Editing an antibody against a Bacillaceae hydrolase

The starting design is an antibody Fv, a pair of heavy-chain and light-chain variable domains, and it has no well-defined position on its target, a hydrolase from Bacillaceae. Nothing here was measured: every structure and outcome comes from a computational prediction.

Target sequence: MSLFDECGGKTPKHTEDHCNSCICNQFRRLTAGRIVDIIFSGVEYGNLVFMCFDSKTCCATFGDETGTFIADCNKVEAIRLVNG

Starting design: VH: DVQLQESGPSLVKPSQTLSLTCSVTGDSISSGFWSWIRKFPGNRLEYMGYVFFNGNAYYNPSLKSRISITRDTSKNQYYLDLNSVTTEDTATYYCANIWGIYWGQGTLVTVSA VL: DIVLTQSPATLSVTPGNSVSLSCRASQSIRNKLHWYQQKSHESPRLLIKAASTRVSGIPSRFSGSGSGTDFTLSINSVETEDFGMYFCQQTAQEPWTFGGGTKLEIK

Structure prediction before any mutation:
């Protein structure tokens, strides 16, 4: 049950071509703990705390009040940095 | 059921460090986001800061030179340290998760000579 | 810092009547406005998040509206357990700030 405990945590250099959108690259650089809004299919999902990005799966993991929210970075249309 | 409980001194002298503990049960603090908020006499609330699951913290700039929020995941506790207190730091101190769903009961801390 | 101004400071109401509480922000905070209730000797309780989203378990007589700078918490048919303090909070810009509160008391 620890398959995603660290969420991959790595910052790959140039071998992860399927996660190449500008949003995916932003998630590679984003500091864990940043509070963001994301836009997905025209809908804003707010007050998400960024936890980690897994470049093998293109999954960005966030926390919200109900638990974990996971999004495919290739499907995220925009991010907004709320706390800074 | 997630529960938070503040503990620490109820009286601190000016110029000393105020140290409080929040004990969390029913969830692991390594998977959450945890904050300190205080309420002054006269019902004014101030958001002091929060600590992330990875140990990083955000602090209100008005407190930045005096505040530290840390955690000990093995004890499932997180902490507030406020240095160089004055009587203006007299308040009820609350621990809470970052989204305001879970709160401790609050602890009154009086700063007095 | 973003200043939240709540009005009125005190609101006296007979149970069964409806009330509206105002929160006004010094600059646009979009929908990043949250409403809390705090009764005597209790911790704050989140009622409404993101201007209009009622938190699970909060009675339907509570509702929130507004965006930008002007926000309203409405309580339809106030009950005796609703008396206490009400605070708004913004999370659009750090530092996160609270309004000064509205005291809801029995008339």
């Amino acid at each position: 049950m620890s398959l995603f405990d660290e969420c991959g945590g790595k910052t790959p250099k140039h071998t992860e071509d399927h996660c190449n959108s500008c949003i995916c690259n932003q998630f590679r650089r984003l500091t864990a703990g940043r509070i963001v809004d994301i836009i997905f299919s025209g809908v804003e999902y707010g007050n998400l705390v960024f936890m980690c990005f897994d470049s093998k799966t293109c999954c960005a993991t966030f926390g919200d009040e109900t638990g974990t929210f996971i999004a495919d970075c290739n499907k995220v249309e925009a991010i907004r940095l709320v706390n800074g | 059921d997630v529960q938070l409980q503040e503990s620490g001194p109820s009286l601190v002298k000016p110029s000393q460090t105020l140290s409080l503990t929040c004990s969390v049960t029913g969830d692991s603090i390594s998977s959450g986001f945890w904050s300190w908020i205080r309420k002054f006499p006269g019902n004014r609330l101030e958001y002091m800061g929060y600590v992330f699951f990875n140990g990083n913290a955000y602090y209100n700039p008005s407190l930045k030179s005096r505040i530290s929020i840390t955690r000990d995941t093995s004890k499932n506790q997180y902490y507030l340290d406020l240095n160089s207190v004055t009587t203006e730091d007299t308040a009820t101190y609350y621990c809470a998760n970052i989204w305001g769903i879970y709160w401790g009961q609050g602890t009154l801390v009086t700063v007095s000579a | 810092d973003i200043v939240l101004t709540q009005s009125p400071a005190t609101l006296s109401v007979t149970p069964g009547n409806s009330v509206s509480l105002s929160c006004r922000a010094s600059q646009s905070i979009r929908n990043k406005l949250h409403w809390y209730q705090q009764k005597s000797h209790e911790s704050p309780r989140l009622l409404i998040k993101a201007a209009s989203t009622r938190v699970s378990g909060i009675p339907s007589r509570f509702s929130g509206s507004g965006s930008g700078t002007d926000f309203t918490l409405s309580i339809n048919s106030v009950e005796t357990e609703d008396f206490g303090m009400y605070f708004c909070q913004q999370t659009a810009q750090e530092p996160w700030t609270f309004g000064g509160g509205t005291k809801l008391e029995i008339k």

Residues are numbered sequentially along each chain, not by an antibody convention. Each mutant is made from the running best and compared with it.

The first mutant changes light-chain Thr91 to Leu in CDR-L3, trading a small polar side chain with no known partner for a larger hydrophobic one. The edit is predicted to be neutral and is not kept. The antibody's placement stays uncertain.

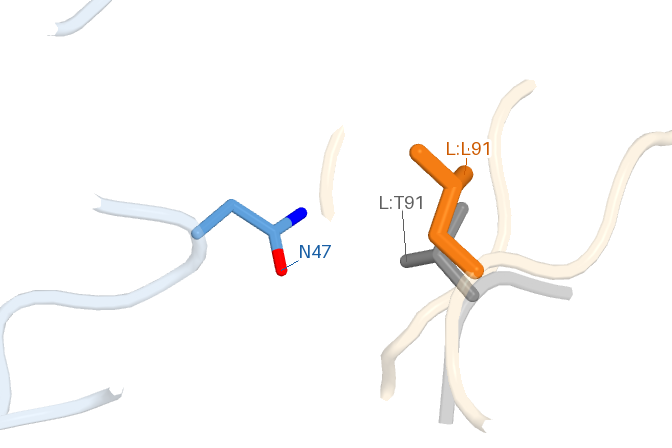
Light-chain Thr91 to Leu, with the old side chain in gray, the new one in orange and target Asn47 in blue. The close-ups each come from a single predicted structure, whose polar contacts are dashed; the discussion ignores those that don't recur across predictions.

Next come heavy-chain Phe33 to Ala in CDR-H1 and Tyr50 to Phe in CDR-H2, removing a ring and a hydroxyl that have no established contacts. The pair is expected to hurt. Without a reliable pose, contacts cannot explain why, and neither edit can be singled out.

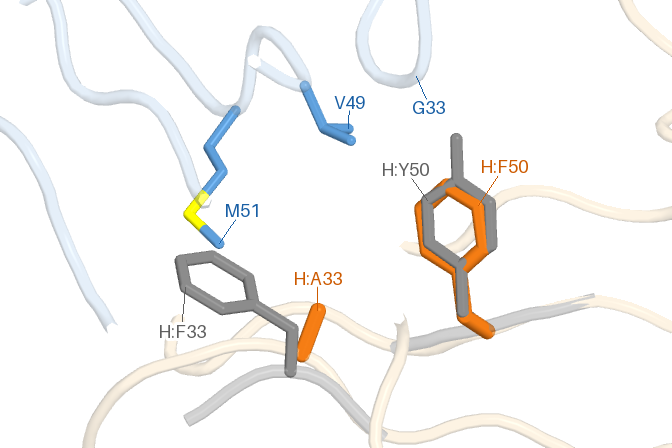
Heavy-chain Phe33 to Ala and Tyr50 to Phe near target Gly33, Val49 and Met51, with the old binder overlaid on the new pose.

In CDR-L3, light-chain Glu94 to Met removes a negative charge while Trp96 to Val shrinks a large aromatic. Neither old residue has an assignable partner. The calculation disfavors this mutant, which also fails to settle on the target.

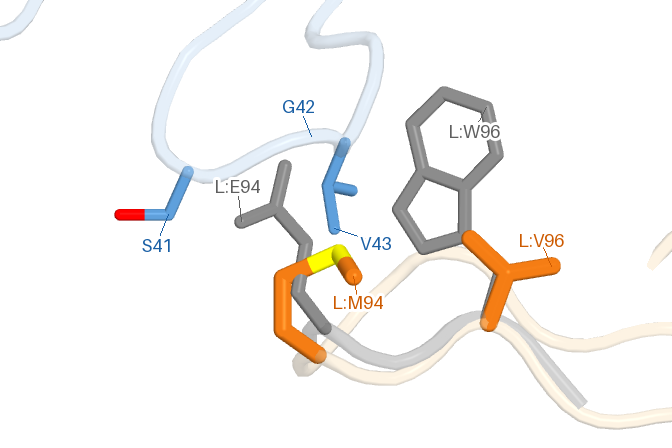
Light-chain Glu94 to Met and Trp96 to Val near target Ser41, Gly42 and Val43, with the old binder overlaid on the new pose.

Light-chain Lys32 to Thr takes a long, positive side chain, its partners undefined, out of CDR-L1. This is predicted to impair binding. The pose remains unresolved, so a useful role for the charge is only a guess.

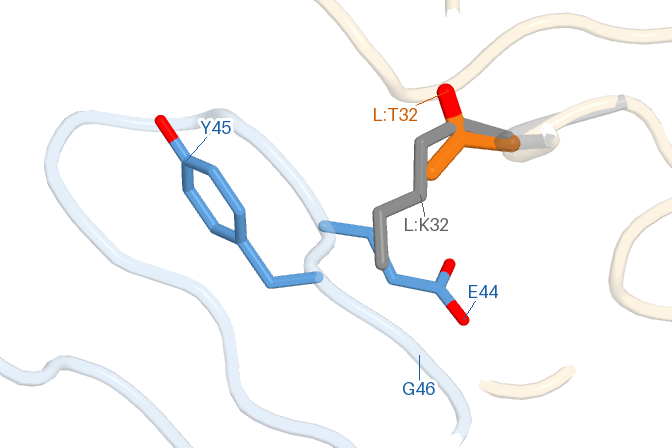
Light-chain Lys32 to Thr near target Glu44, Tyr45 and Gly46, with the old binder overlaid on the new pose.

Another mutant combines light-chain Arg30 to Gly in CDR-L1 with Glu94 to Gln, removing opposite charges whose contacts are unknown. It is predicted to be deleterious. No dependable interface emerges to explain this, and the starting design remains the running best.

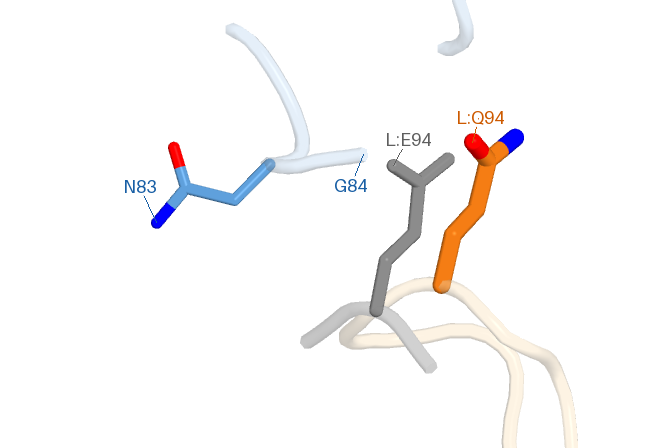
Light-chain Glu94 to Gln near target Asn83 and Gly84.

Light-chain Thr91 to Leu returns, now with Glu94 to Tyr, on the same unplaced starting design. The combination is predicted to improve binding and becomes the running best. The antibody now takes a defined pose. Leu91 makes a backbone hydrogen bond to target Asn47, while Tyr94 bonds backbone to backbone with target Val82 and rests against Asn83. Since Leu91 alone was neutral, the gain appears to need Tyr94, perhaps because its ring helps hold the backbones together. Whether it also needs Leu91 is untested.

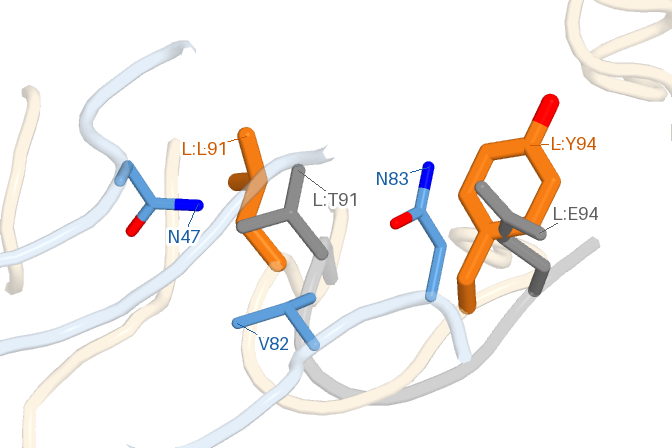
Light-chain Glu94 to Tyr and Thr91 to Leu with target Asn47, Val82 and Asn83.

Heavy-chain Phe53 to Tyr adds a hydroxyl to a CDR-H2 ring lying against target Phe4 and Met51. The edit is predicted to be tolerated, with no gain, and is set aside. Tyrosine keeps Met51 but loses Phe4, suggesting that the latter contact matters little.

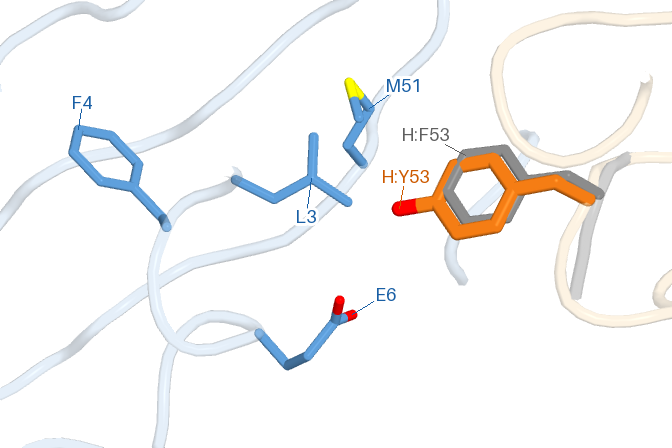
Heavy-chain Phe53 to Tyr with target Leu3, Phe4, Glu6 and Met51.

The same loop receives heavy-chain Phe52 to Glu and Tyr58 to Phe. Phe52 touches target Ala32, Gly33, Val49 and Met51; Tyr58 hydrogen-bonds to the target's Ala32 backbone and lies along Gly33 and Arg34. The calculation favors the pair, and both edits are carried forward. Glu52 retains only Ala32 and Gly33, while Phe58 keeps its packing without the hydrogen bond. These losses do not explain the gain, though reduced crowding is one possibility.

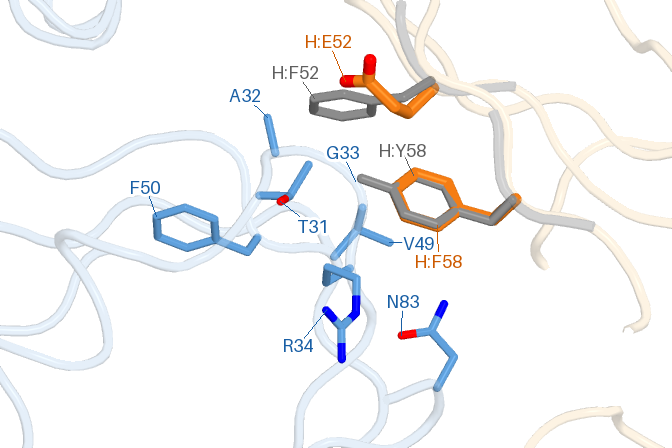
Heavy-chain Tyr58 to Phe and Phe52 to Glu with target residues including Ala32, Gly33, Arg34 and Val49.

Heavy-chain Trp99 to Thr replaces a CDR-H3 side chain that covers target Val49, Gly63, Asp64 and Glu65. It is predicted to be severely damaging. The antibody no longer has a dependable pose, probably because threonine cannot span the surface that the broad indole ring covers.

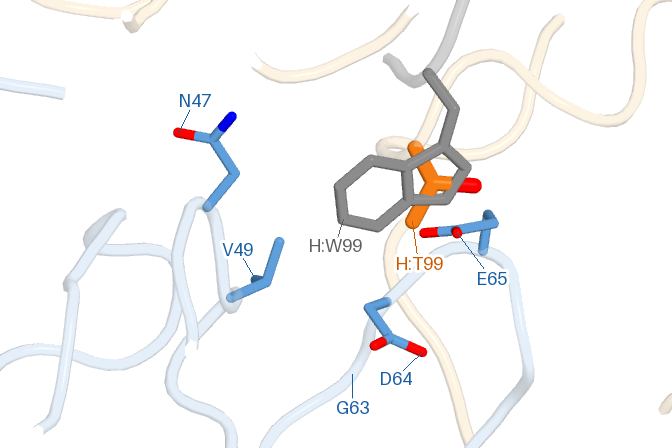
Heavy-chain Trp99 to Thr with target Asn47, Val49, Gly63, Asp64 and Glu65.

Heavy-chain Tyr50 to Leu is tried with Phe58 to His. Tyr50 hydrogen-bonds to the target's Gly33 backbone and to Asn83, and leans on Ile35; Phe58 meets target Gly33 and Arg34. This mutant is expected to hurt badly, and the defined pose disappears. Leucine cannot make tyrosine's side-chain hydrogen bonds, and histidine is smaller and more polar than phenylalanine, so either edit could be responsible.

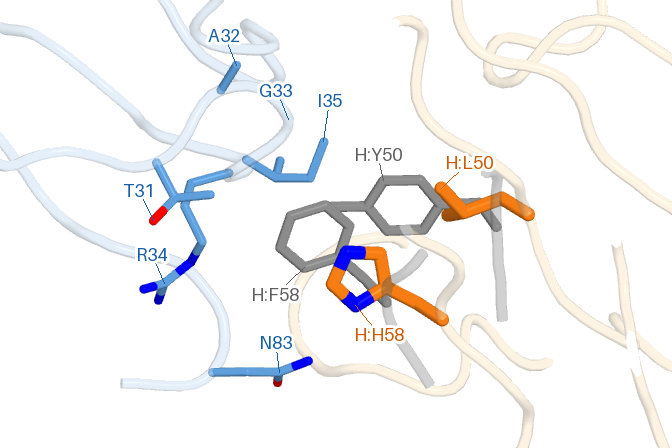
Heavy-chain Phe58 to His and Tyr50 to Leu with target residues including Gly33, Arg34, Ile35 and Asn83.

Heavy-chain Phe53 to Tyr comes up again, now beside Glu52, with the old ring still touching target Phe4 and Met51. It is predicted to be neutral, so phenylalanine stays. Tyrosine again holds only Met51, and its hydroxyl seems to add nothing.

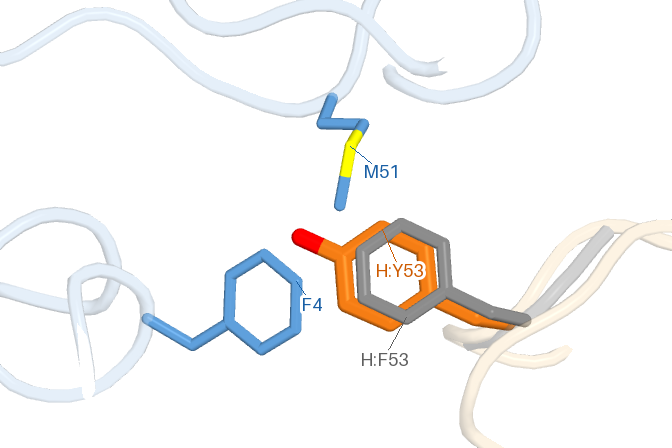
Heavy-chain Phe53 to Tyr with target Phe4 and Met51.

Light-chain Trp96 to Phe shrinks the CDR-L3 aromatic that sits against target Ile35. The edit is predicted to be beneficial and joins the running best. Phe96 keeps Ile35 and also reaches target Val82, while heavy-chain Glu52 loses touch with target Ala32. The compact, nonpolar ring may fit the branched hydrophobic side chains of Ile35 and Val82 more closely.

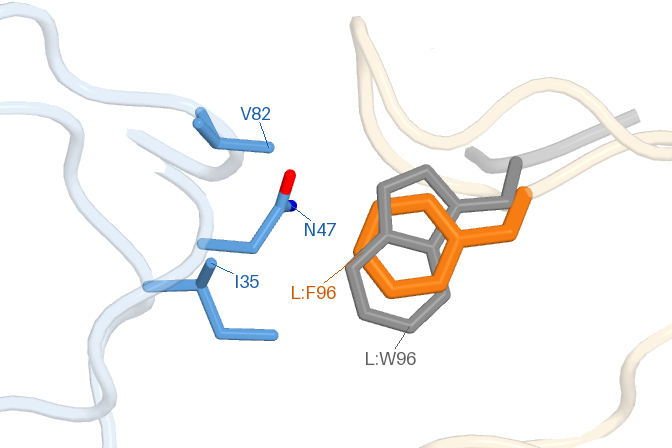
Light-chain Trp96 to Phe with target Ile35, Asn47 and Val82.

Heavy-chain Phe33 to Ala, this time alone, removes a ring that contacts target Val49 and Gly63. It is predicted to be advantageous and is kept. Alanine makes no persistent contact, but its neighbors fill in: heavy-chain Glu52 gains target Val49, and Phe53 leaves target Phe4 for Val49 and Gly63. Clearing the ring probably lets CDR-H2 settle onto this patch. The earlier loss with this edit may reflect the accompanying Tyr50 to Phe or the different background.

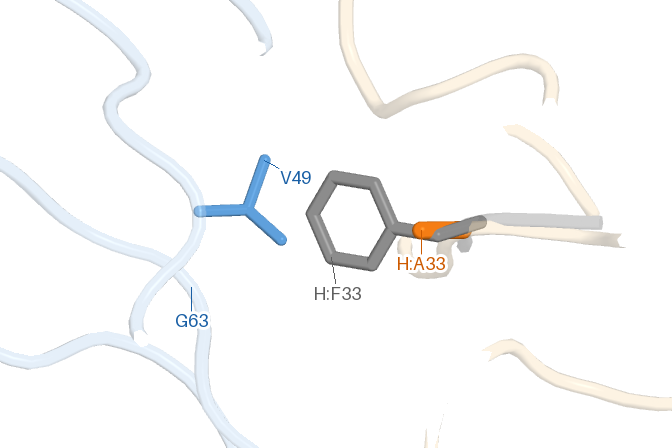
Heavy-chain Phe33 to Ala with target Val49 and Gly63.

Heavy-chain Phe53 to Tyr is now paired with light-chain Tyr94 to Met. Phe53 covers target Val49, Met51 and Gly63, and Tyr94 holds target Val82 and Asn83. The pair is predicted to impair binding. Tyr53 keeps the same partners, but Met94 only grazes its own, and heavy-chain Glu52 loses target Val49. The missing backbone bond at position 94 is the likelier cause, although Tyr53 has not been tried alone in this background.

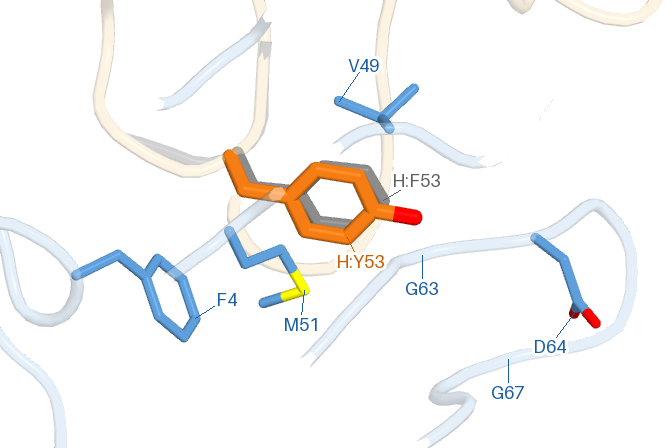
Heavy-chain Phe53 to Tyr with target residues including Val49, Met51 and Gly63.

Light-chain Pro95 to Leu alters a CDR-L3 residue with no lasting hold on the target. The edit is disfavored by the calculation. Leucine finds no regular partner either, so contacts offer no explanation. Proline's rigid backbone may help position its neighbors, Tyr94 and Phe96.

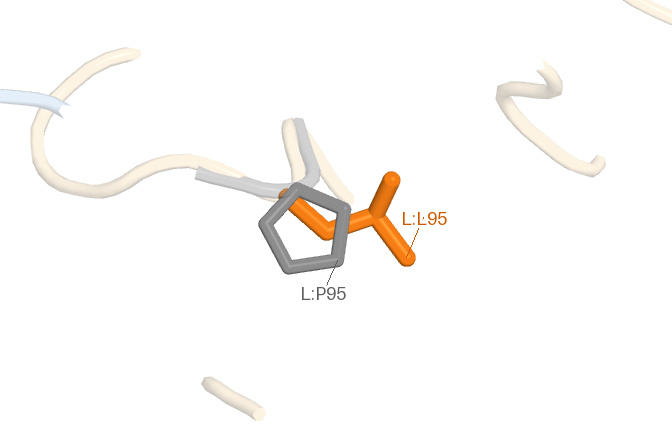
Light-chain Pro95 to Leu, with no target residue near enough to be drawn.

Heavy-chain Asn56 to Ala is combined with light-chain Tyr94 to His. Asn56 hydrogen-bonds to the target's Ala32 backbone, while Tyr94 bonds to target Val82 and rests on Asn83. This mutant is predicted to be deleterious. Both bonds vanish, and His94 merely brushes Asn83. In the heavy chain, Tyr50 loses its bond to target Gly33, Glu52 loses target Val49, and Phe53 trades target Gly63 for Ala32 and Gly33. The interface appears to slip, and either edit could be the cause.

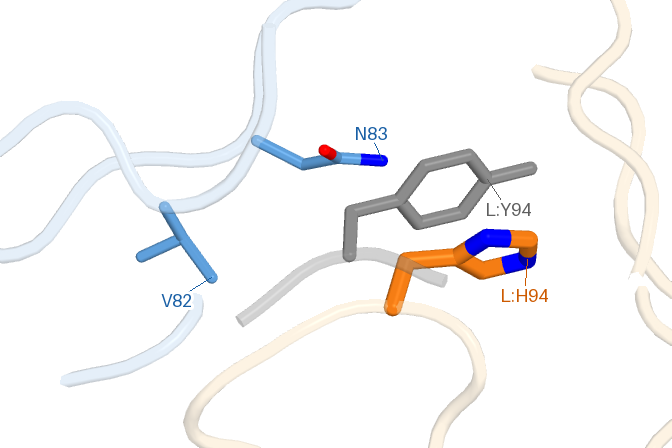
Light-chain Tyr94 to His with target Val82 and Asn83.

The overall best design carries heavy-chain Phe33 to Ala, Phe52 to Glu and Tyr58 to Phe, with light-chain Thr91 to Leu, Glu94 to Tyr and Trp96 to Phe. The calculation strongly favors it over the start, though confidence in its interface is only moderate.

Final design: VH: DVQLQESGPSLVKPSQTLSLTCSVTGDSISSGAWSWIRKFPGNRLEYMGYVEFNGNAFYNPSLKSRISITRDTSKNQYYLDLNSVTTEDTATYYCANIWGIYWGQGTLVTVSA VL: DIVLTQSPATLSVTPGNSVSLSCRASQSIRNKLHWYQQKSHESPRLLIKAASTRVSGIPSRFSGSGSGTDFTLSINSVETEDFGMYFCQQLAQYPFTFGGGTKLEIK

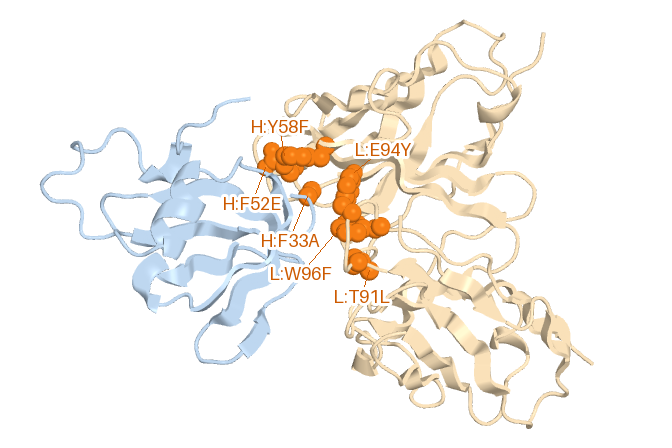
The final complex, with the target in pale blue, the binder in pale orange and side chains that differ from the start as orange spheres.

Against this target, the predictions favor aromatic rings laid over its strands and hydrogen bonds to its exposed backbone. In the heavy chain, that means a broad tryptophan at 99 over target Val49 and Gly63 to Glu65, a tyrosine at 50 bonding to target Gly33 and Asn83, and rings at 53 and 58. Heavy-chain Asn54 and Asn56 bond to the backbone of target Met51 and Ala32, respectively. In the light chain, the favored arrangement is Leu91 by target Asn47, Tyr94 along target Val82 and Asn83, proline at 95, and Phe96 against target Ile35 and Val82.

The target's acidic residues meet positive light-chain side chains in the modelled complex: Arg30 forms a salt bridge with Asp37, Lys32 with Asp37 and Glu44, and framework Lys49 with Glu65. Only Lys32 was edited alone, and Arg30 also lies near the like charge of target Arg80.

The predictions argue against a small residue like threonine at heavy-chain 99 and against giving up light-chain Lys32 or Pro95. Paired edits suggest the same caution for heavy-chain Tyr50 and light-chain Tyr94. Excess bulk is also worth avoiding: once the pose is established, the calculation prefers alanine at heavy-chain 33 and the smaller aromatic at light-chain 96.